Nanobody variants against the putative ribosomal protein YlxQ

Target, YlxQ from Erysipelotrichales: MSNFLNTLGLASRARKIVTGETLINKIRSNEVHFVIIATDASDNTKKKLTDKCTSYNVDYIITSNIDELSKAVGKNNRVALGIQDAGFAKNLKEKIGG

Starting nanobody, numbered sequentially along the chain: QVQLQESGGGLVQAGGSLRLSCAASGYTFGIYYIGWYRQAPGKEREFVAAIRFTTRTEYADSVKGRFTISRDNAKNTVYLQMNSLKPEDTAVYYCAAGVVTSGPEWYWGQGTQVTVSS

Predicted starting complex, target first:
């Protein structure tokens, strides 16, 4: 998990993270290669994002929590993160699973 | 917690086909890996095939070209299409899921028997 969160921080510093109200639109436009959704995001948010990711063939995972994800990217109250770079997306997926 | 239910096992003649299903239920978020393993009597459990996320598939050399793994995300179900079956494929087939929530967790189904007669 710590290597995963560190890589999120690198992606954030490289400005390759989309979050907030534009996330769904970026998924629809094929600008997002991987989506991370916090485990403590609302059920409505989880359903909305997982349905959208499935429809647009974007890989996702529900893991971590709002506090950890937010801190990793230097933000507050981030319920979900979109990865806008294929390289970072691949790297993050490789760090999942223990 | 995740519950896995296998189905589709049975008796089939050599050269025949079967399709196994693994349905996930309960708290199914965080699933990043669903795979099939098999165990013949007196042998260790061995890897057969897996799918990671929605797109990456992996196969054991002994089944490559004969078995195909696929996923129906809408139903939280993974399938193993087994073609050109051989007596050596006889085993109990287990579904396994890798799940990451606050940490990595691993879940197993109860298994389904596949018997290939010559």
């Amino acid at each position: 998990m710590s290597n995963f969160l560190n890589t999120l921080g690198l992606a954030s510093r490289a400005r390759k993270i989309v979050t907030g109200e534009t996330l769904i639109n970026k998924i629809r436009s094929n600008e997002v290669h991987f989506v991370i959704i916090a485990t403590d995001a609302s059920d409505n948010t989880k359903k909305k994002l997982t349905d959208k990711c499935t429809s647009y063939n974007v890989d996702y995972i529900i893991t971590s929590n709002i506090d950890e994800l937010s801190k990793a990217v230097g933000k507050n109250n981030r319920v979900a993160l979109g990865i806008q770079d294929a390289g970072f997306a691949k790297n993050l997926k490789e760090k999942i699973g223990g | 917690q995740v519950q896995l239910q296998e189905s589709g096992g049975g008796l089939v003649q050599a050269g025949g086909s079967l399709r196994l299903s693994c349905a996930a239920s309960g708290y199914t978020f965080g699933i990043y890996y669903i795979g099939w393993y098999r165990q013949a009597p007196g042998k260790e459990r061995e890897f057969v095939a897996a799918i990671r996320f929605t797109t990456r598939t992996e196969y054991a050399d002994s089944v490559k070209g004969r078995f195909t793994i696929s996923r129906d995300n809408a139903k939280n179900t993974v399938y193993l299409q087994m073609n050109s079956l051989k007596p050596e494929d006889t085993a109990v087939y287990y579904c396994a899921a890798g799940v990451v929530t606050s940490g990595p967790e691993w879940y197993w189904g109860q298994g389904t028997q596949v018997t290939v007669s010559s």

All structures and changes in binding reported here were predicted by computation, and none was measured.

1. Y32H/T54Q/T101F placed one mutation in each CDR of the starting nanobody, which had no reliable pose from which to read contacts. The variant outperformed it in silico and became the template, the running best design. H32 lay against target I96 and G97, while F101 grazed target M1. Q54 rested on target Y60, hydrogen-bonded to that residue's backbone, and used its own backbone to bond to target D59. These contacts may have anchored the pose, but no mutation could be credited alone.

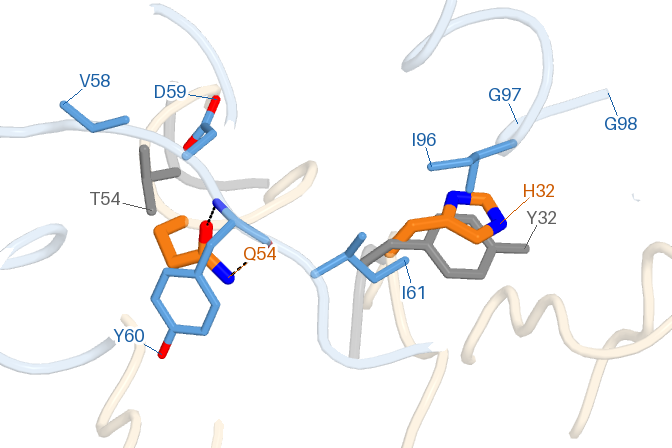
Y32H/T54Q near target D59, Y60, I96 and G97, with old side chains gray, new ones orange and target residues blue. The close-ups each come from a single predicted structure, whose polar contacts are dashed; only those that persist from model to model count as bonds in the text.

2. R52H/F53E/T55L altered CDR2, where R52 brushed target D59, F53 nestled among target F34, D59, I61, K93 and I96, and T55 touched target N57 and hydrogen-bonded to D59. The mutations were predicted to destabilize the complex severely, and no dependable pose remained. Glutamate probably suited the largely hydrophobic site beside D59 poorly, and leucine lacked threonine's hydroxyl.

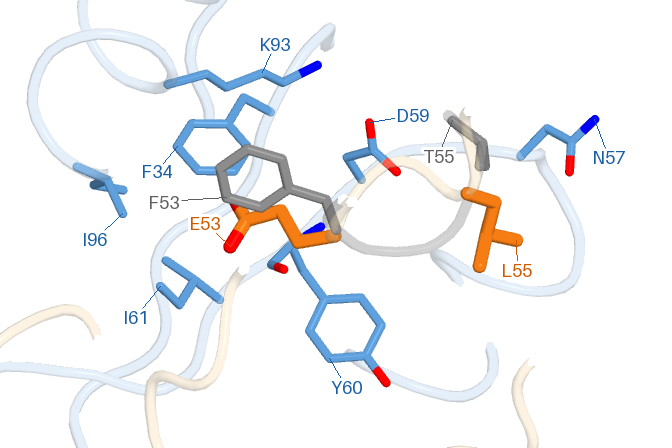
F53E/T55L laid onto the template's pose, near target F34, N57, D59, I61 and I96.

3. H32Y/Q54T/S102T reverted the residues touching target I96/G97 and D59/Y60, and changed a CDR3 serine with no steady contact. This variant underperformed by a wide margin in silico and could not be placed reliably. Since F101 was still present, the earlier gain probably needed H32, Q54 or both, although S102T clouded the comparison.

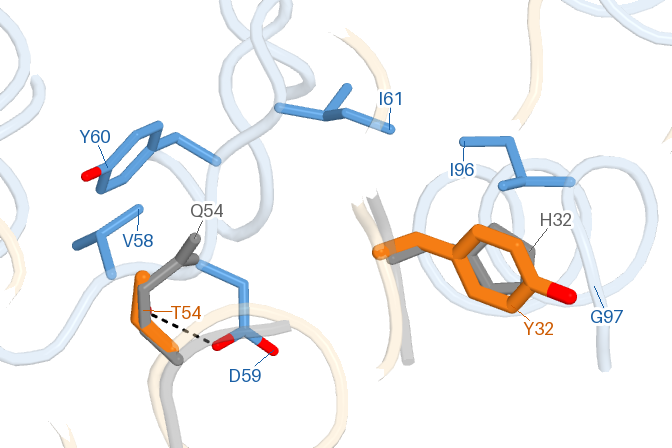
H32Y/Q54T near target D59, Y60, I96 and G97.

4. H32R/F53Y/R56P replaced the histidine beside target I96 and G97, the phenylalanine in the target's F34/I61/I96 patch, and an arginine that skimmed target D59 and K93. Strong destabilization was predicted, with the binding mode unresolved. Tyrosine's hydroxyl may have been hard to bury, R32 added charge near a lysine-bearing helix of the target, and proline could have distorted CDR2.

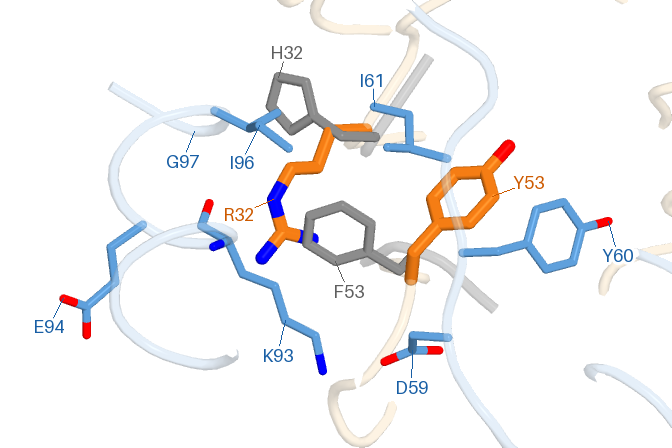
F53Y/H32R superposed on the template's pose, near target D59, I61, K93, I96 and G97.

5. G30Q/I31V/F53H changed a CDR1 glycine that shared a backbone hydrogen bond with target I62, its neighbor in light contact with target I61, and the F53 ring. In silico the variant fell far short of the template and had no trustworthy pose. Histidine was probably too polar for the F53 site, and a side chain at position 30 may have disturbed the backbone pairing.

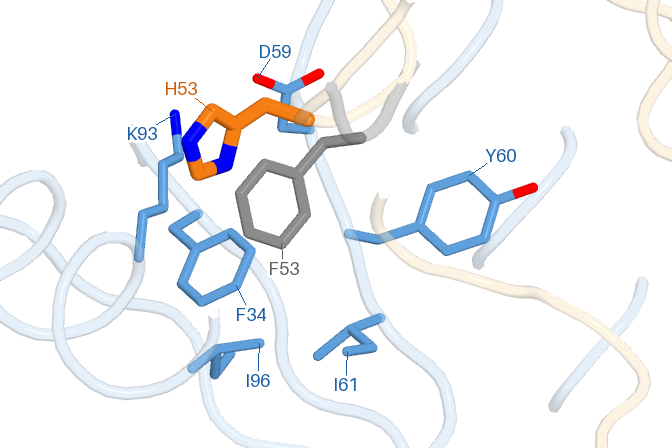
F53H laid onto the template's pose, near target F34, I61 and I96.

6. G30D/V100L/S102M affected the glycine paired with target I62, the non-contacting S102, and V100, which leaned on target I96 and bonded through its backbone to target T63. The complex was predicted to be much less stable, and its geometry became uncertain. Position 30 may again have needed glycine's small size or flexibility, or leucine may have crowded I96.

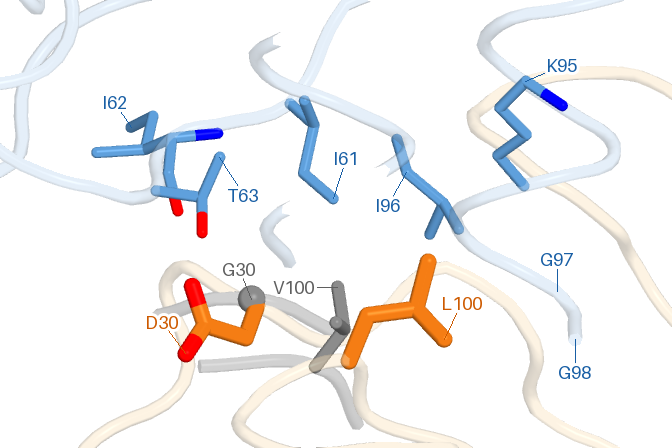
V100L/G30D overlaid on the template's pose, near target I62, T63 and I96.

7. H32L/Q54I/T55A put aliphatic residues at the contact with target I96 and G97 and at both positions bonded to the target's D59/Y60 segment. The variant underperformed heavily in silico, with no credible pose. Losing both CDR2 side-chain hydrogen bonds was a plausible cause, and isoleucine, β-branched like the original threonine, may have fitted position 54 badly.

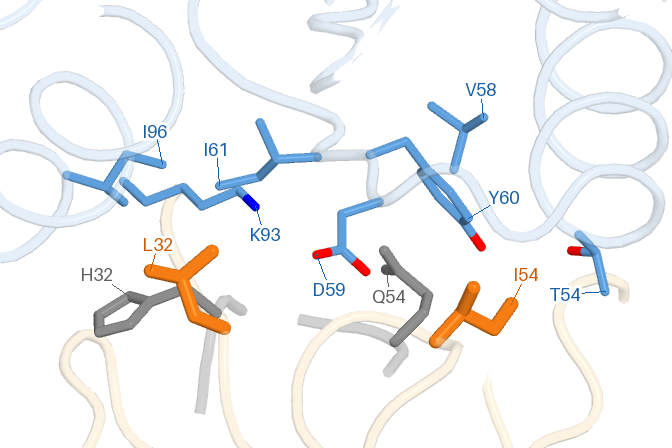
Q54I/H32L near target D59, Y60, I61 and I96.

8. F29W/H32S/F53D enlarged the CDR1 ring touching target T39, K46 and I62, and removed the two rings flanking target I96. A large destabilization was predicted, and the nanobody found no consistent placement. Serine and aspartate would have covered much less of the hydrophobic patch, with D53 also close to the like-charged target D59.

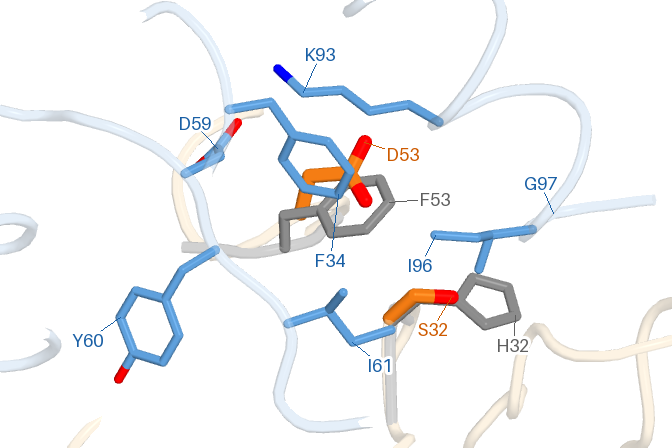
F53D/H32S laid onto the template's pose, near target F34, D59, I61, I96 and G97.

9. Y27N/F29R/T55L replaced a tyrosine that just reached target T39, the phenylalanine beside target K46 and I62, and the threonine bonded to target D59. It greatly underperformed the template in silico, leaving no contacts that could be trusted. R29 may have been repelled by K46, and L55 again offered D59 no hydroxyl.

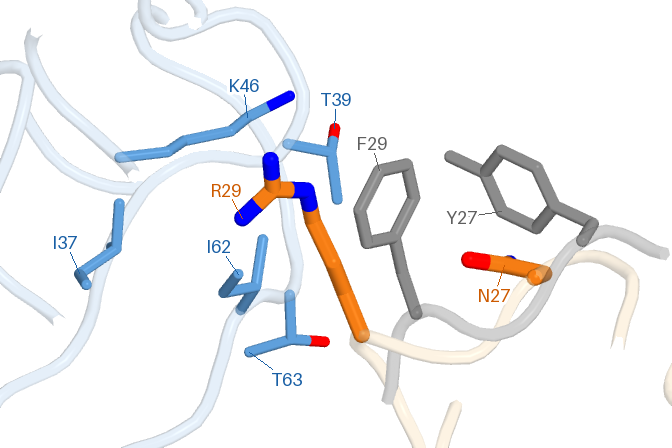
F29R/Y27N superposed on the template's pose, near target T39, K46 and I62.

10. Y27R/Q54E/S102D introduced charges at the light contact with target T39, the glutamine bonded to target Y60, and the free serine. These mutations were predicted to destabilize the complex greatly, and the pose was lost. Glutamate kept glutamine's shape but could not donate a side-chain hydrogen bond, and its charge probably sat badly beside target D59.

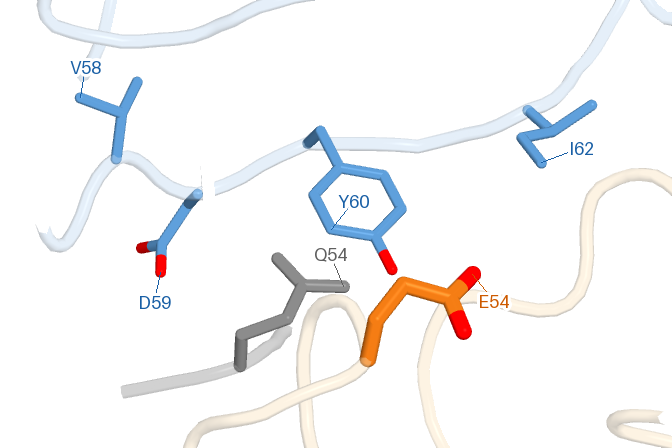
Q54E near target V58, D59, Y60 and I62.

11. Y27R/R52M/S102Y involved peripheral residues: Y27 grazed target T39, R52 grazed target D59, and S102 had no lasting partner. The variant underperformed in silico, less severely than the preceding ones, though it too lacked a reliable pose. Such sparse contacts did not explain the loss, although R52 may have helped to offset the charge of D59.

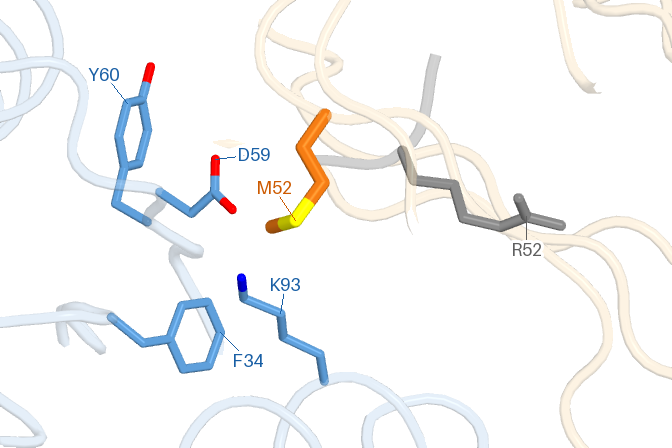
R52M near target F34, D59, Y60 and K93.

12. F29D/I31V/Q54L changed the ring against target T39, K46 and I62, the slight contact with target I61, and the glutamine on target D59 and Y60. The combination was predicted to stabilize the complex and became the template. D29 formed a salt bridge with K46 and still touched I62, while V31 still brushed I61. L54 lay along target N57, V58 and D59, keeping the backbone bond to D59 but losing the bond to Y60. H32 shifted from target G97 to I61, F53 left I61, and T55 loosened from N57. The salt bridge was a likely source of the gain, though it was not tested alone.

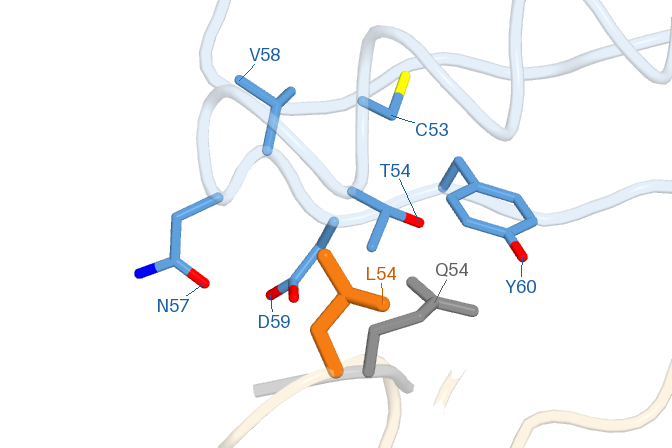
Q54L near target N57, V58, D59 and Y60.

13. Y27F/H32S/T55S trimmed three side chains. In the new template, Y27 skimmed target T39, H32 rested against target I61 and I96, and T55 lightly touched target N57 and D59. The variant underperformed badly in silico and had no settled pose. The other two changes were conservative, so loss of the histidine ring was the likeliest cause.

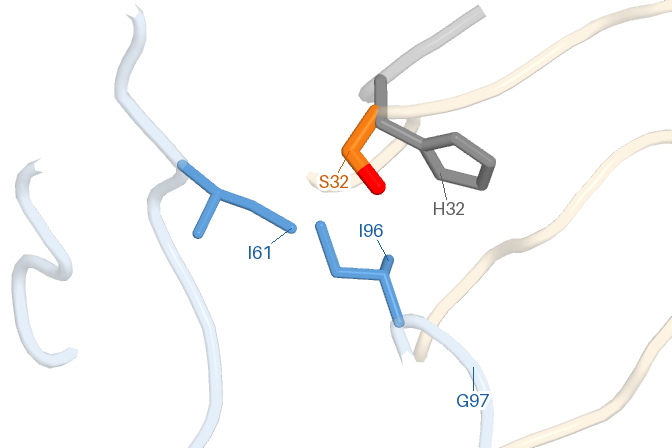
H32S near target I61, I96 and G97.

14. Y27W/H32T/F101G changed both aromatics then touching target T39, along with the histidine against target I61 and I96. Predicted stability dropped sharply, and no binding mode stood out. Threonine probably could not reproduce the flat histidine contact, while glycine removed a large hydrophobic group and may have loosened CDR3.

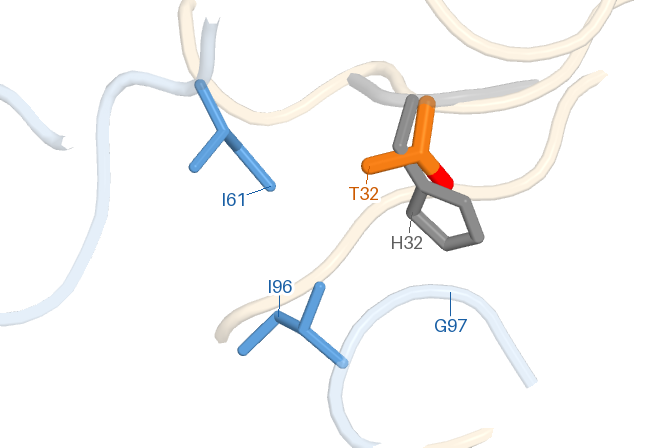
H32T near target I61, I96 and G97.

15. L54Q/R56Q/V100A replaced the leucine along target N57 to D59, an arginine near the like-charged target K93, and the valine contacting target T63 and I96. The variant far outperformed the template in silico and took its place. Q54 regained its contact and hydrogen bond with target Y60. Q56 only brushed D59 and K93, and A100 only brushed T63 and I96. H32 returned from target I61 to G97, F53 and T55 recovered I61 and N57, and F101 left target T39 to lie against M1, F4, T63 and I96. The restored bond, relief of charge repulsion and extra room for F101 may all have contributed. The result also suggested that variant 12 had gained despite its leucine.

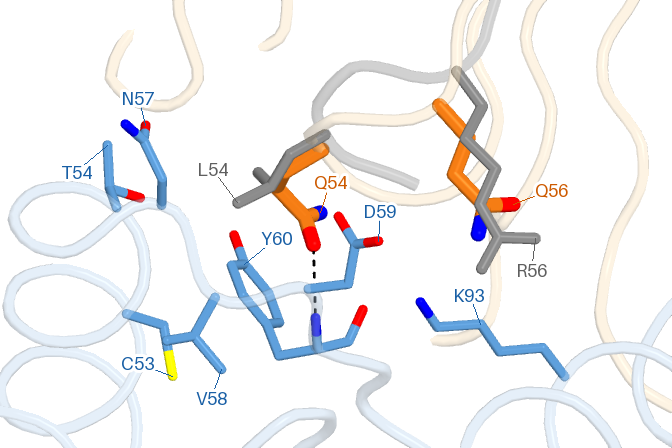
L54Q/R56Q near target N57, D59, Y60 and K93.

16. D29F/A100N/F101L altered the aspartate paired with target K46, the alanine close to target T63 and I96, and the ring against target M1, F4, T63 and I96. The complex was predicted to be strongly destabilized, although a pose persisted. F29 touched target I62 without a salt bridge. N100 hydrogen-bonded to T63 and the I96 backbone, and L101 moved to target T39, making a backbone bond with target S64. However, G30 lost its bond to I62, Q54 lost its bond to target Y60, and H32 slid from target G97 to I61. The new bonds apparently could not repay the lost salt bridge, aromatic packing and backbone pairing.

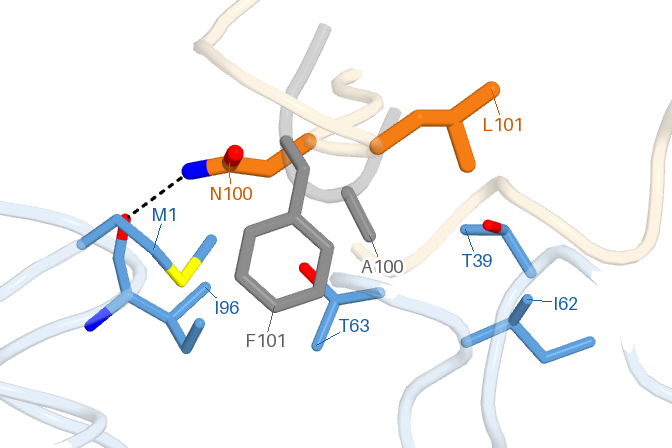
F101L/A100N near target M1, T39, T63 and I96, with the old binder laid onto the new pose.

17. Y27Q/T55K/F101M changed the marginal contact with target T39, the threonine bonded to target D59, and the ring beside target M1 and F4. In silico the variant underperformed markedly and could not be positioned with confidence. Lysine's complementary charge did not rescue it, perhaps because D59 was better served by a short hydrogen-bond donor. Flexible methionine may also have filled the F101 site poorly.

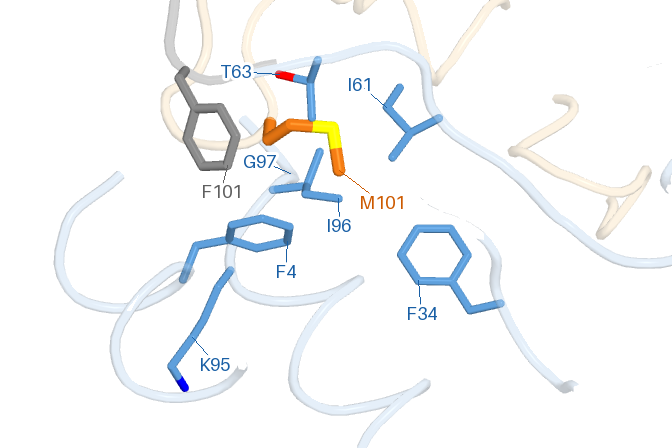
F101M overlaid on the template's pose, near target F4, T63 and I96.

18. G30A/H32R/F53D replaced the glycine paired with target I62, the histidine on target I96 and G97, and the phenylalanine in the target's F34/I61/I96 patch. Severe destabilization was predicted, with no dependable pose. Two charges on a mostly hydrophobic surface could have accounted for this, so the effect of alanine remained unknown.

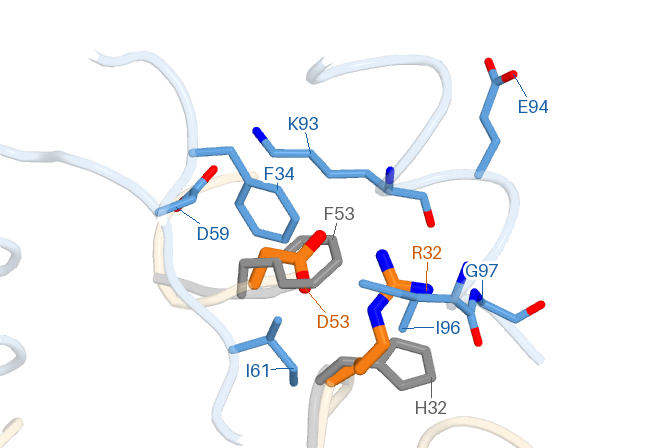
F53D/H32R laid onto the template's pose, near target F34, D59, I61, I96 and G97.

Variant 15 was the best design overall. It carried F29D/I31V/Y32H/T54Q/R56Q/V100A/T101F, far outperformed the starting nanobody in silico, and had a confidently predicted interface.

Final sequence: QVQLQESGGGLVQAGGSLRLSCAASGYTDGVHYIGWYRQAPGKEREFVAAIRFQTQTEYADSVKGRFTISRDNAKNTVYLQMNSLKPEDTAVYYCAAGVAFSGPEWYWGQGTQVTVSS

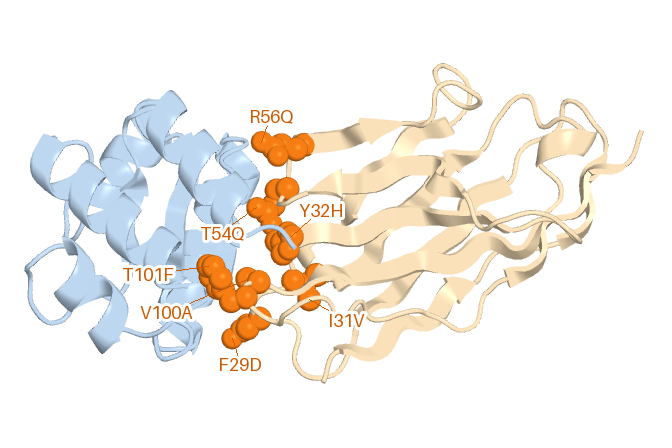
The final complex, with the target pale blue, the binder pale orange and side chains that differ from the start as orange spheres.

The predictions favored a binder that covered the target's hydrophobic surface around I96 with rings: F53 against target F34, I61 and I96, H32 against I96 and G97, and F101 against M1, F4, T63 and I96. They also favored hydrogen bonds along the target's D59 to I62 segment, with glycine at binder position 30 pairing with I62, glutamine at 54 bonding to the Y60 backbone, and threonine at 55 bonding to D59. Binder R52 added a bond to the target K93 backbone, and framework N73 one to target T54. The best design also had an acidic residue at 29 facing target K46, a neutral one at 56 near target K93, and a small one at 100.

Disfavored variants put polar or charged groups at binder position 53, side chains at 30, positive charge at 29, or acidic or β-branched residues at 54, or they replaced H32, T55 or F101. Because every variant combined several mutations, these preferences were inferred from patterns and were not established for any single position.